# Reading a nanobody's interface with a Rhodococcus helix-turn-helix protein

The starting design is a 126-residue nanobody that sits along a helix of its target, a helix-turn-helix domain-containing protein from Rhodococcus.

Target sequence: MKRIGVINTQESVAKKAAELEAAKELVLGCPTISVPVGATLYGISPQAMYRHCAEGQVQAIRIGRRWRILSAPLREALQLVEDK

Starting nanobody: QVQLVESGGGLVQPGGSLRLSCAASGSISSSLFMGWYRQAPGKQRELVAHITRRGSIVYADSVKGRFTISRDNAKNTVYLQMNSLKPEDTAVYYCNEGKMDSDYTPSDIEDAYTSWGQGTQVTVSS

In silico complex, binder last:
Amino acid sequence: MKRIGVINTQESVAKKAAELEAAKELVLGCPTISVPVGATLYGISPQAMYRHCAEGQVQAIRIGRRWRILSAPLREALQLVEDK
Amino acid sequence: QVQLVESGGGLVQPGGSLRLSCAASGSISSSLFMGWYRQAPGKQRELVAHITRRGSIVYADSVKGRFTISRDNAKNTVYLQMNSLKPEDTAVYYCNEGKMDSDYTPSDIEDAYTSWGQGTQVTVSS
Repeated sequence: MKRIGVINTQESVAKKAAELEAAKELVLGCPTISVPVGATLYGISPQAMYRHCAEGQVQAIRIGRRWRILSAPLREALQLVEDK
Repeated sequence: QVQLVESGGGLVQPGGSLRLSCAASGSISSSLFMGWYRQAPGKQRELVAHITRRGSIVYADSVKGRFTISRDNAKNTVYLQMNSLKPEDTAVYYCNEGKMDSDYTPSDIEDAYTSWGQGTQVTVSS
């Protein structure tokens, strides 16, 4: 299957994989994470992740006007653990 | 502030090997990730290899099976072992270090908070 932008697909795939691995490091190392980090972990847009937080489908708390996604429940939901 | 210095580049024949080193001026044990990028003349800088603090590794497809990234936190050094080198591997190789925080906005990983070295030239020619 061919995708638009094939010339840069190899580099784009590697960059996305690197972003995902960095997001995994953050959720494993921080008690809360931002909506964009959570969106990277779920493979969805930040807008969709914001909606999930607001609808209670992802455990998060509000601090001021911003959502902070709780890392521990997210690690469990995504089965991300250090050294099983 | 961490400074990064690459070394180990050079001229090599196709099929040859080189080992690049990236020496950091301070501790890398807390770095969120370390990476190697390369840039050939007239081309965009591209990710070659990426290693996180916990040891998760990503390679560009073009180098998988030929290149190995590793880190030695005791020596504050990151390595790139390059085997089976091809002419298309000719480039300036840069190492970098990133401290991506929990507020990271993932528009492009190269925009994360990073330190970059000045680069080392690798030339693969017959």

Residues are numbered sequentially along each chain, not by an antibody scheme. The nanobody's framework, CDR1 and CDR2 cover a helical face formed by target residues A14, A17, A18, A22 and L26, while CDR2 also makes polar contacts with the target's acidic E21, E25 and E82. CDR3 reaches from the helix to the target's C30 and R68.

All structures and binding effects here come from a prediction model, so they are plausible estimates rather than measurements. Each trial makes one substitution in the incumbent, the best nanobody so far, and is compared with it.

## S102D

With S102D in CDR3, computed binding goes down. The serine rests against target C30 and I33 and hydrogen bonds with target S34 and R68. The aspartate variant cannot be placed reliably on the target, so the fate of those contacts is unknown.

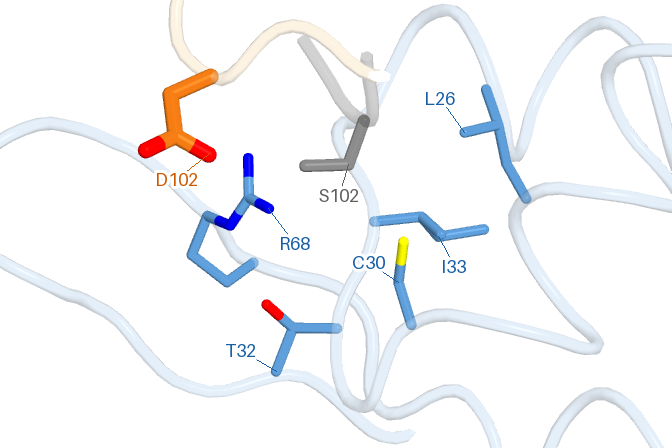
S102D overlaid on the incumbent's pose near target C30, I33 and R68, with the old side chain gray, the new one orange and target residues blue. Only one of the repeated predictions is pictured each time, with dashes for its possible hydrogen bonds; the text goes by what most predictions agree on, which may be fewer bonds.

## R54N

Predicted affinity is far lower after R54N in CDR2. The arginine lies against target L28 and forms salt bridges with target E25 and E82. Asparagine is shorter and neutral, so it probably serves this acidic patch poorly, although the variant's pose is too uncertain to confirm that.

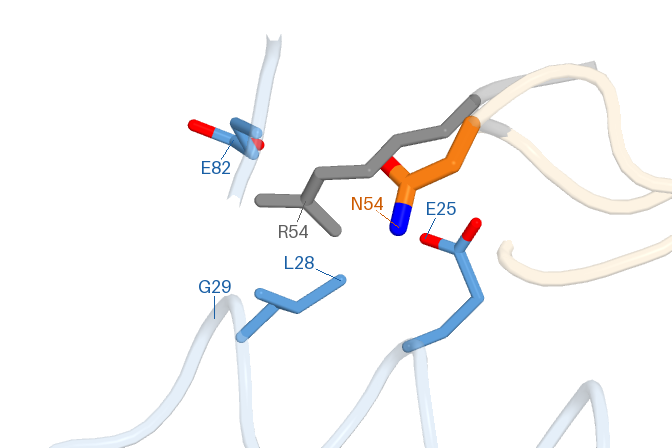
R54N overlaid on the incumbent's pose, with target E25, L28 and E82.

## D101L

D101L, in CDR3, is predicted to destabilize the complex greatly. The aspartate only grazes target L26, and the leucine variant has no dependable pose. A hydrophobic side chain might seem a natural neighbor for a leucine, and the contacts do not explain the loss.

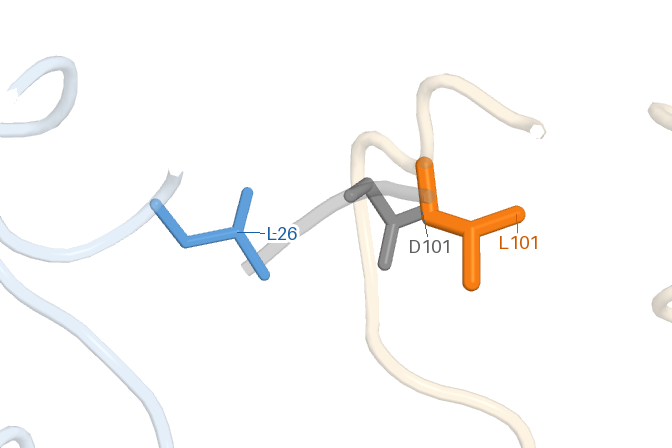
D101L overlaid on the incumbent's pose beside target L26.

## I109V

The CDR3 substitution I109V lowers predicted affinity. Isoleucine sits against target A18 and E19, with a backbone hydrogen bond to the latter. Valine is one carbon smaller and may fill that space less well, but its placement is uncertain.

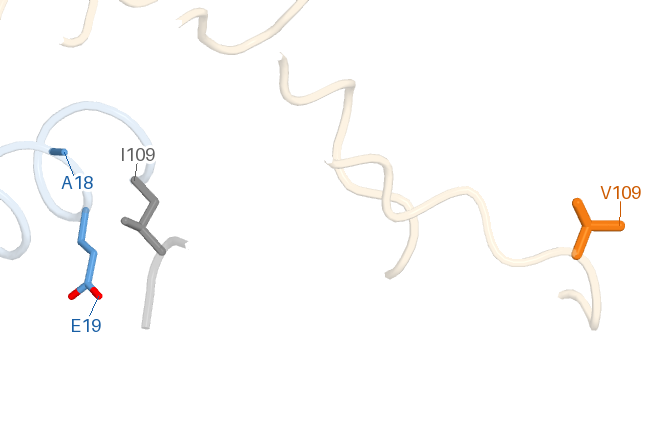
I109V overlaid on the incumbent's pose, with target A18 and E19.

## M100E

Computed binding drops sharply with M100E in CDR3. Methionine makes a hydrophobic contact with target L26. No trustworthy pose emerges for the variant, but a charged glutamate is plausibly a poor match for that nonpolar surface.

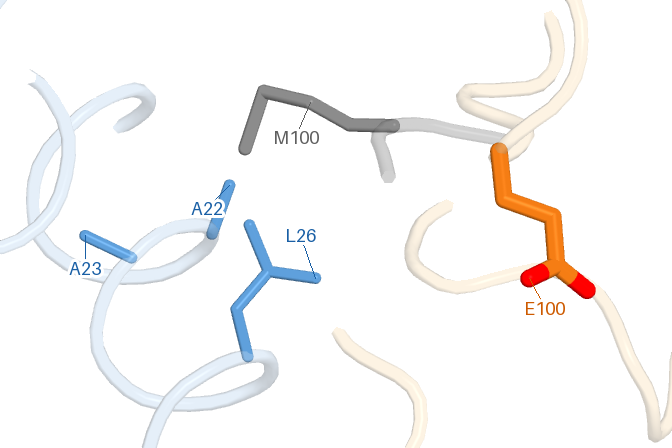
M100E overlaid on the incumbent's pose near target A22, A23 and L26.

## Y104D

Y104D, also in CDR3, is predicted to destabilize the complex. The tyrosine lightly brushes target E19, S34, P36 and V37, and the variant's position is unresolved. Such faint contacts offer little explanation, though the ring may help shape the loop. The starting design is still the incumbent.

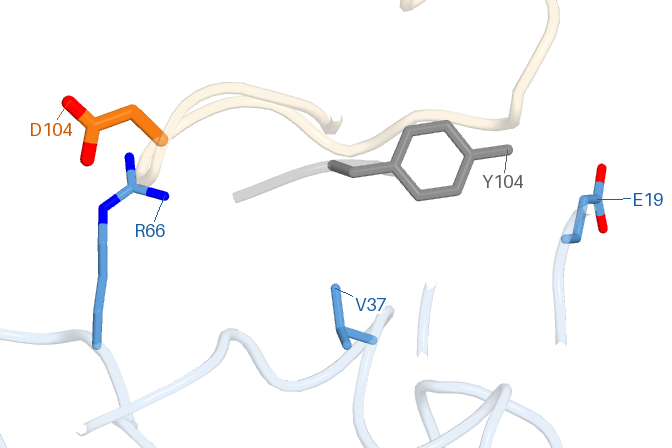
Y104D overlaid on the incumbent's pose, with target E19, V37 and R66.

## T52Y

With T52Y in CDR2, computed binding goes up sharply. Threonine touches target E21 and E25 and hydrogen bonds to E25. Tyrosine gives up that bond but keeps both neighbors, extends over target A18 and A22, and hydrogen bonds to the backbone of A18.

The small alanines probably leave room for a ring to lie against the helix and bring its hydroxyl to the main chain. Elsewhere, the shifts include a new salt bridge from binder R54 to target D83 and a loss of packing between binder H50 and target A18. T52Y is carried forward.

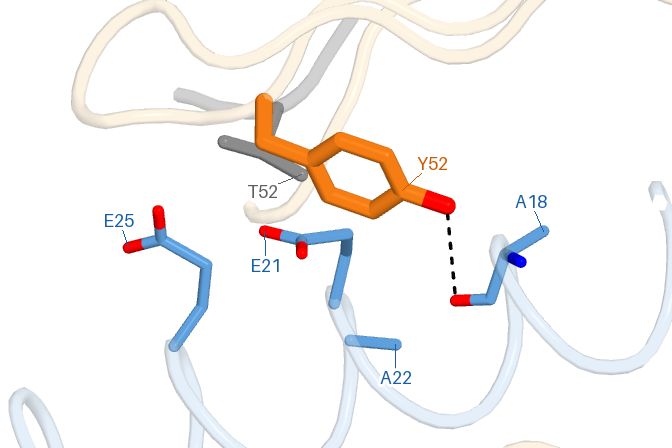
T52Y with target A18, E21, A22 and E25.

## L32Q

L32Q in CDR1 has lower predicted affinity than the new incumbent. Leucine nestles against target A22, E25 and L26, whereas glutamine only skims E25. The salt bridges from binder R53 to target E25 and from binder R54 to target D83 also disappear. A polar amide seems ill suited to this largely hydrophobic spot.

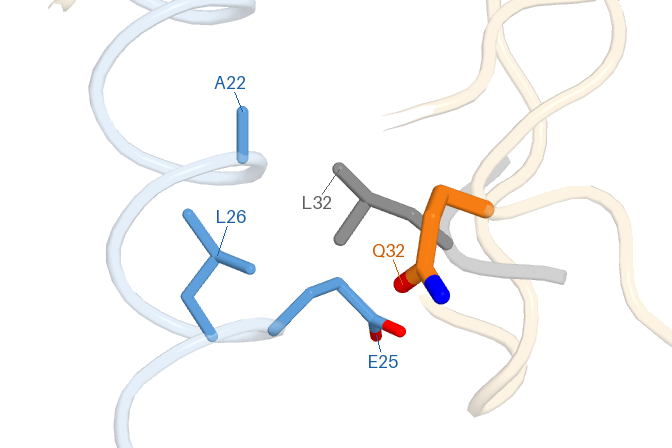
L32Q with target A22, E25 and L26.

## L32Y

At the same position, L32Y is predicted to destabilize the complex severely. Tyrosine stays against target L26 but loses leucine's packing with target A22 and E25. The ring may be too bulky, or too flat, to settle where the leucine does.

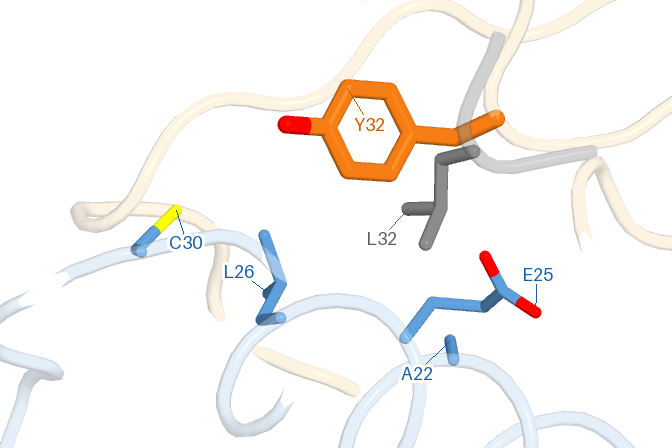
L32Y with target A22, E25, L26 and C30.

## H50L

Computed binding is essentially unchanged by H50L in CDR2. Histidine and leucine alike make only glancing contact with target A18, although binder V58 loses its packing on that alanine. With Y52 in the binder, position 50 appears to contribute little. The incumbent keeps its histidine.

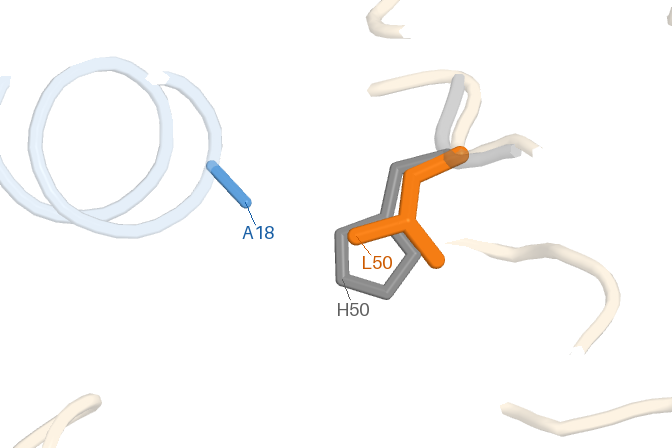
H50L beside target A18.

## L32I

Predicted affinity is higher with L32I in CDR1. Isoleucine meets the same target residues as leucine, A22, E25 and L26, and binder M100 gains contact with target G29. Branching closer to the backbone may give a snugger fit at the same size and hydrophobicity. L32I joins T52Y in the incumbent.

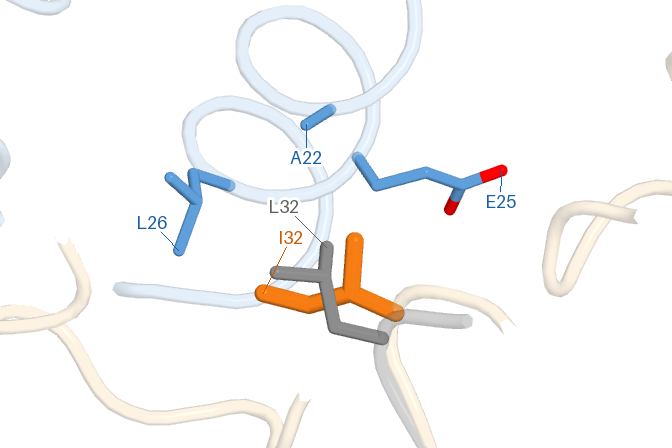
L32I with target A22, E25 and L26.

## D101Y

D101Y in CDR3 sends computed binding steeply down. Both side chains sit at the fringe of target L26 and C30. Elsewhere, binder R53 and R54 gain polar contacts, but binder Y52, M100 and P106 lose packing against target A18, E25 and A22, respectively. Since leucine also fares badly here, the aspartate may support the loop's conformation.

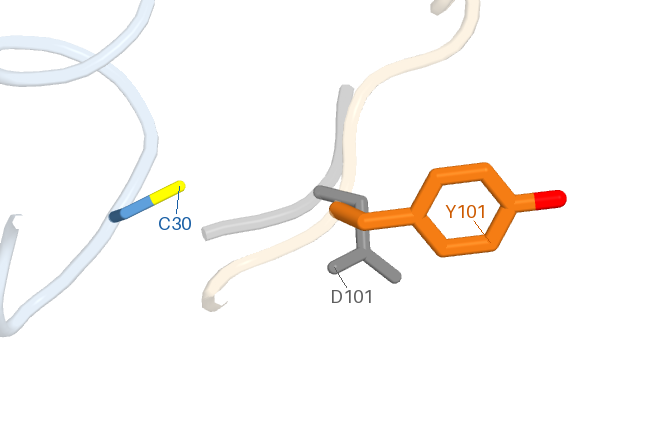
D101Y beside target C30.

## S102D with T52Y and L32I

Tried on the current incumbent, S102D again lowers predicted affinity. Aspartate keeps the contact with target C30 and the backbone hydrogen bond to target R68, and replaces serine's other hydrogen bond to R68 with a salt bridge. However, binder P106 loses its packing against target A22 and L26. The new charge pair may not repay the disturbance along CDR3.

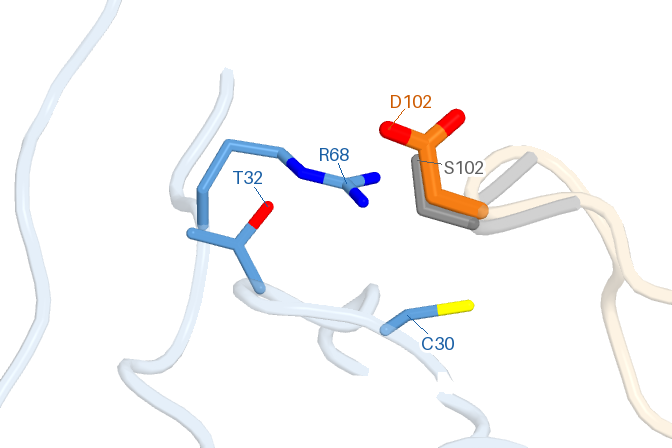
S102D with target C30, T32 and R68.

## M100L

The CDR3 substitution M100L is predicted to destabilize the complex strongly. Methionine now stretches across target E25, L26, G29 and C30. Leucine covers only target A22 and L26, and binder I32 loses its packing on both. The shorter, branched side chain seems to crowd its neighbor while falling short of the target's loop.

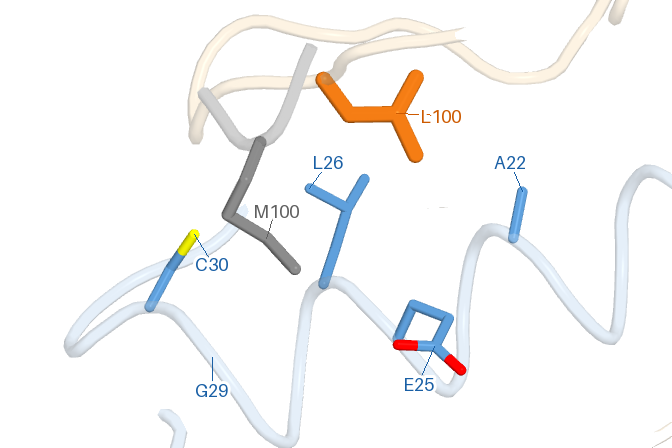
M100L with target A22, E25, L26, G29 and C30.

## S56A

Computed binding falls with S56A in CDR2. Serine hydrogen bonds to target E21, while alanine merely rests against it. The missing hydroxyl is the likely cause, and a new backbone hydrogen bond from binder R53 to target E25 apparently does not compensate.

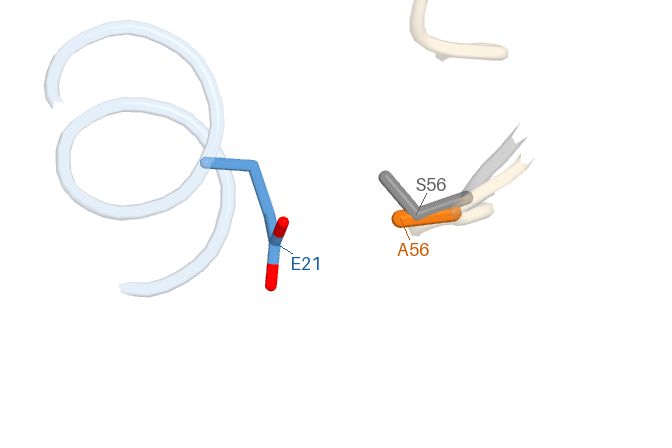
S56A beside target E21.

## D103Y

For D103Y in CDR3, predicted affinity is much lower. Aspartate forms salt bridges with target R66 and R68, which a neutral tyrosine cannot reproduce. Losing them is a reasonable explanation, though the variant has no reliable pose to check it against.

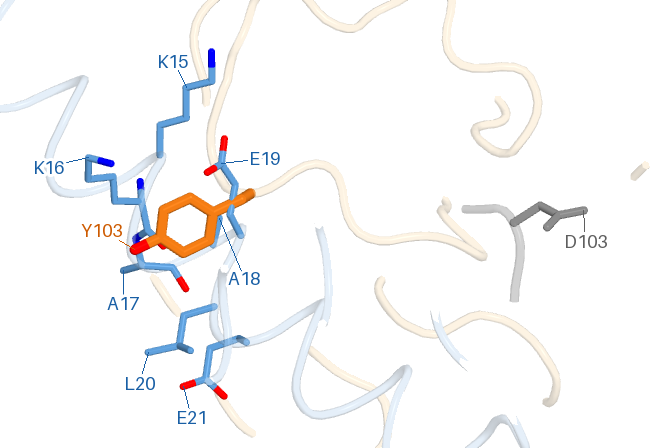
D103Y overlaid on the incumbent's pose, with target residues K15 through E21.

## The final design: T52Y and L32I

The best design overall carries T52Y and L32I. Its predicted affinity is far higher than that of the starting nanobody, and its interface is modelled with confidence.

Final nanobody: QVQLVESGGGLVQPGGSLRLSCAASGSISSSIFMGWYRQAPGKQRELVAHIYRRGSIVYADSVKGRFTISRDNAKNTVYLQMNSLKPEDTAVYYCNEGKMDSDYTPSDIEDAYTSWGQGTQVTVSS

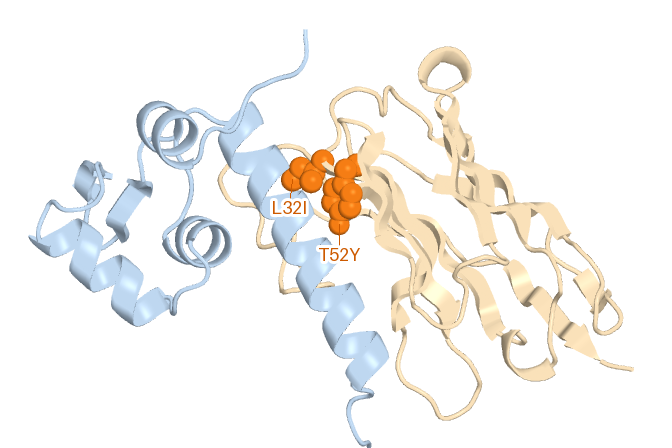
The whole final complex, with the target pale blue, the binder pale orange and the side chains changed by L32I and T52Y as orange spheres.

## What this target wants from a binder

The predictions favor close packing along the target's alanine-rich helix. At binder position 52, tyrosine covers target A18 and A22 and reaches the helix backbone. Binder position 32 prefers a medium-sized aliphatic side chain, with isoleucine ahead of leucine and both ahead of glutamine or tyrosine. At binder position 100, a long, flexible, nonpolar methionine does far better than leucine or glutamate.

Around that core, they favor complementary polar groups. Binder R53 and R54 face the target's acidic E25, E82 and D83, binder S56 offers a hydroxyl to target E21, and binder D103 pairs with target R66 and R68.

The predictions argue against removing the charge from binder R54 or D103, trimming binder S56 or I109, or putting aspartate at binder position 102, even though it can form a salt bridge. They also caution against treating lightly contacting CDR3 residues as free to change: binder D101 and Y104 hardly touch the target at the start, yet every replacement tried at either lowers computed binding.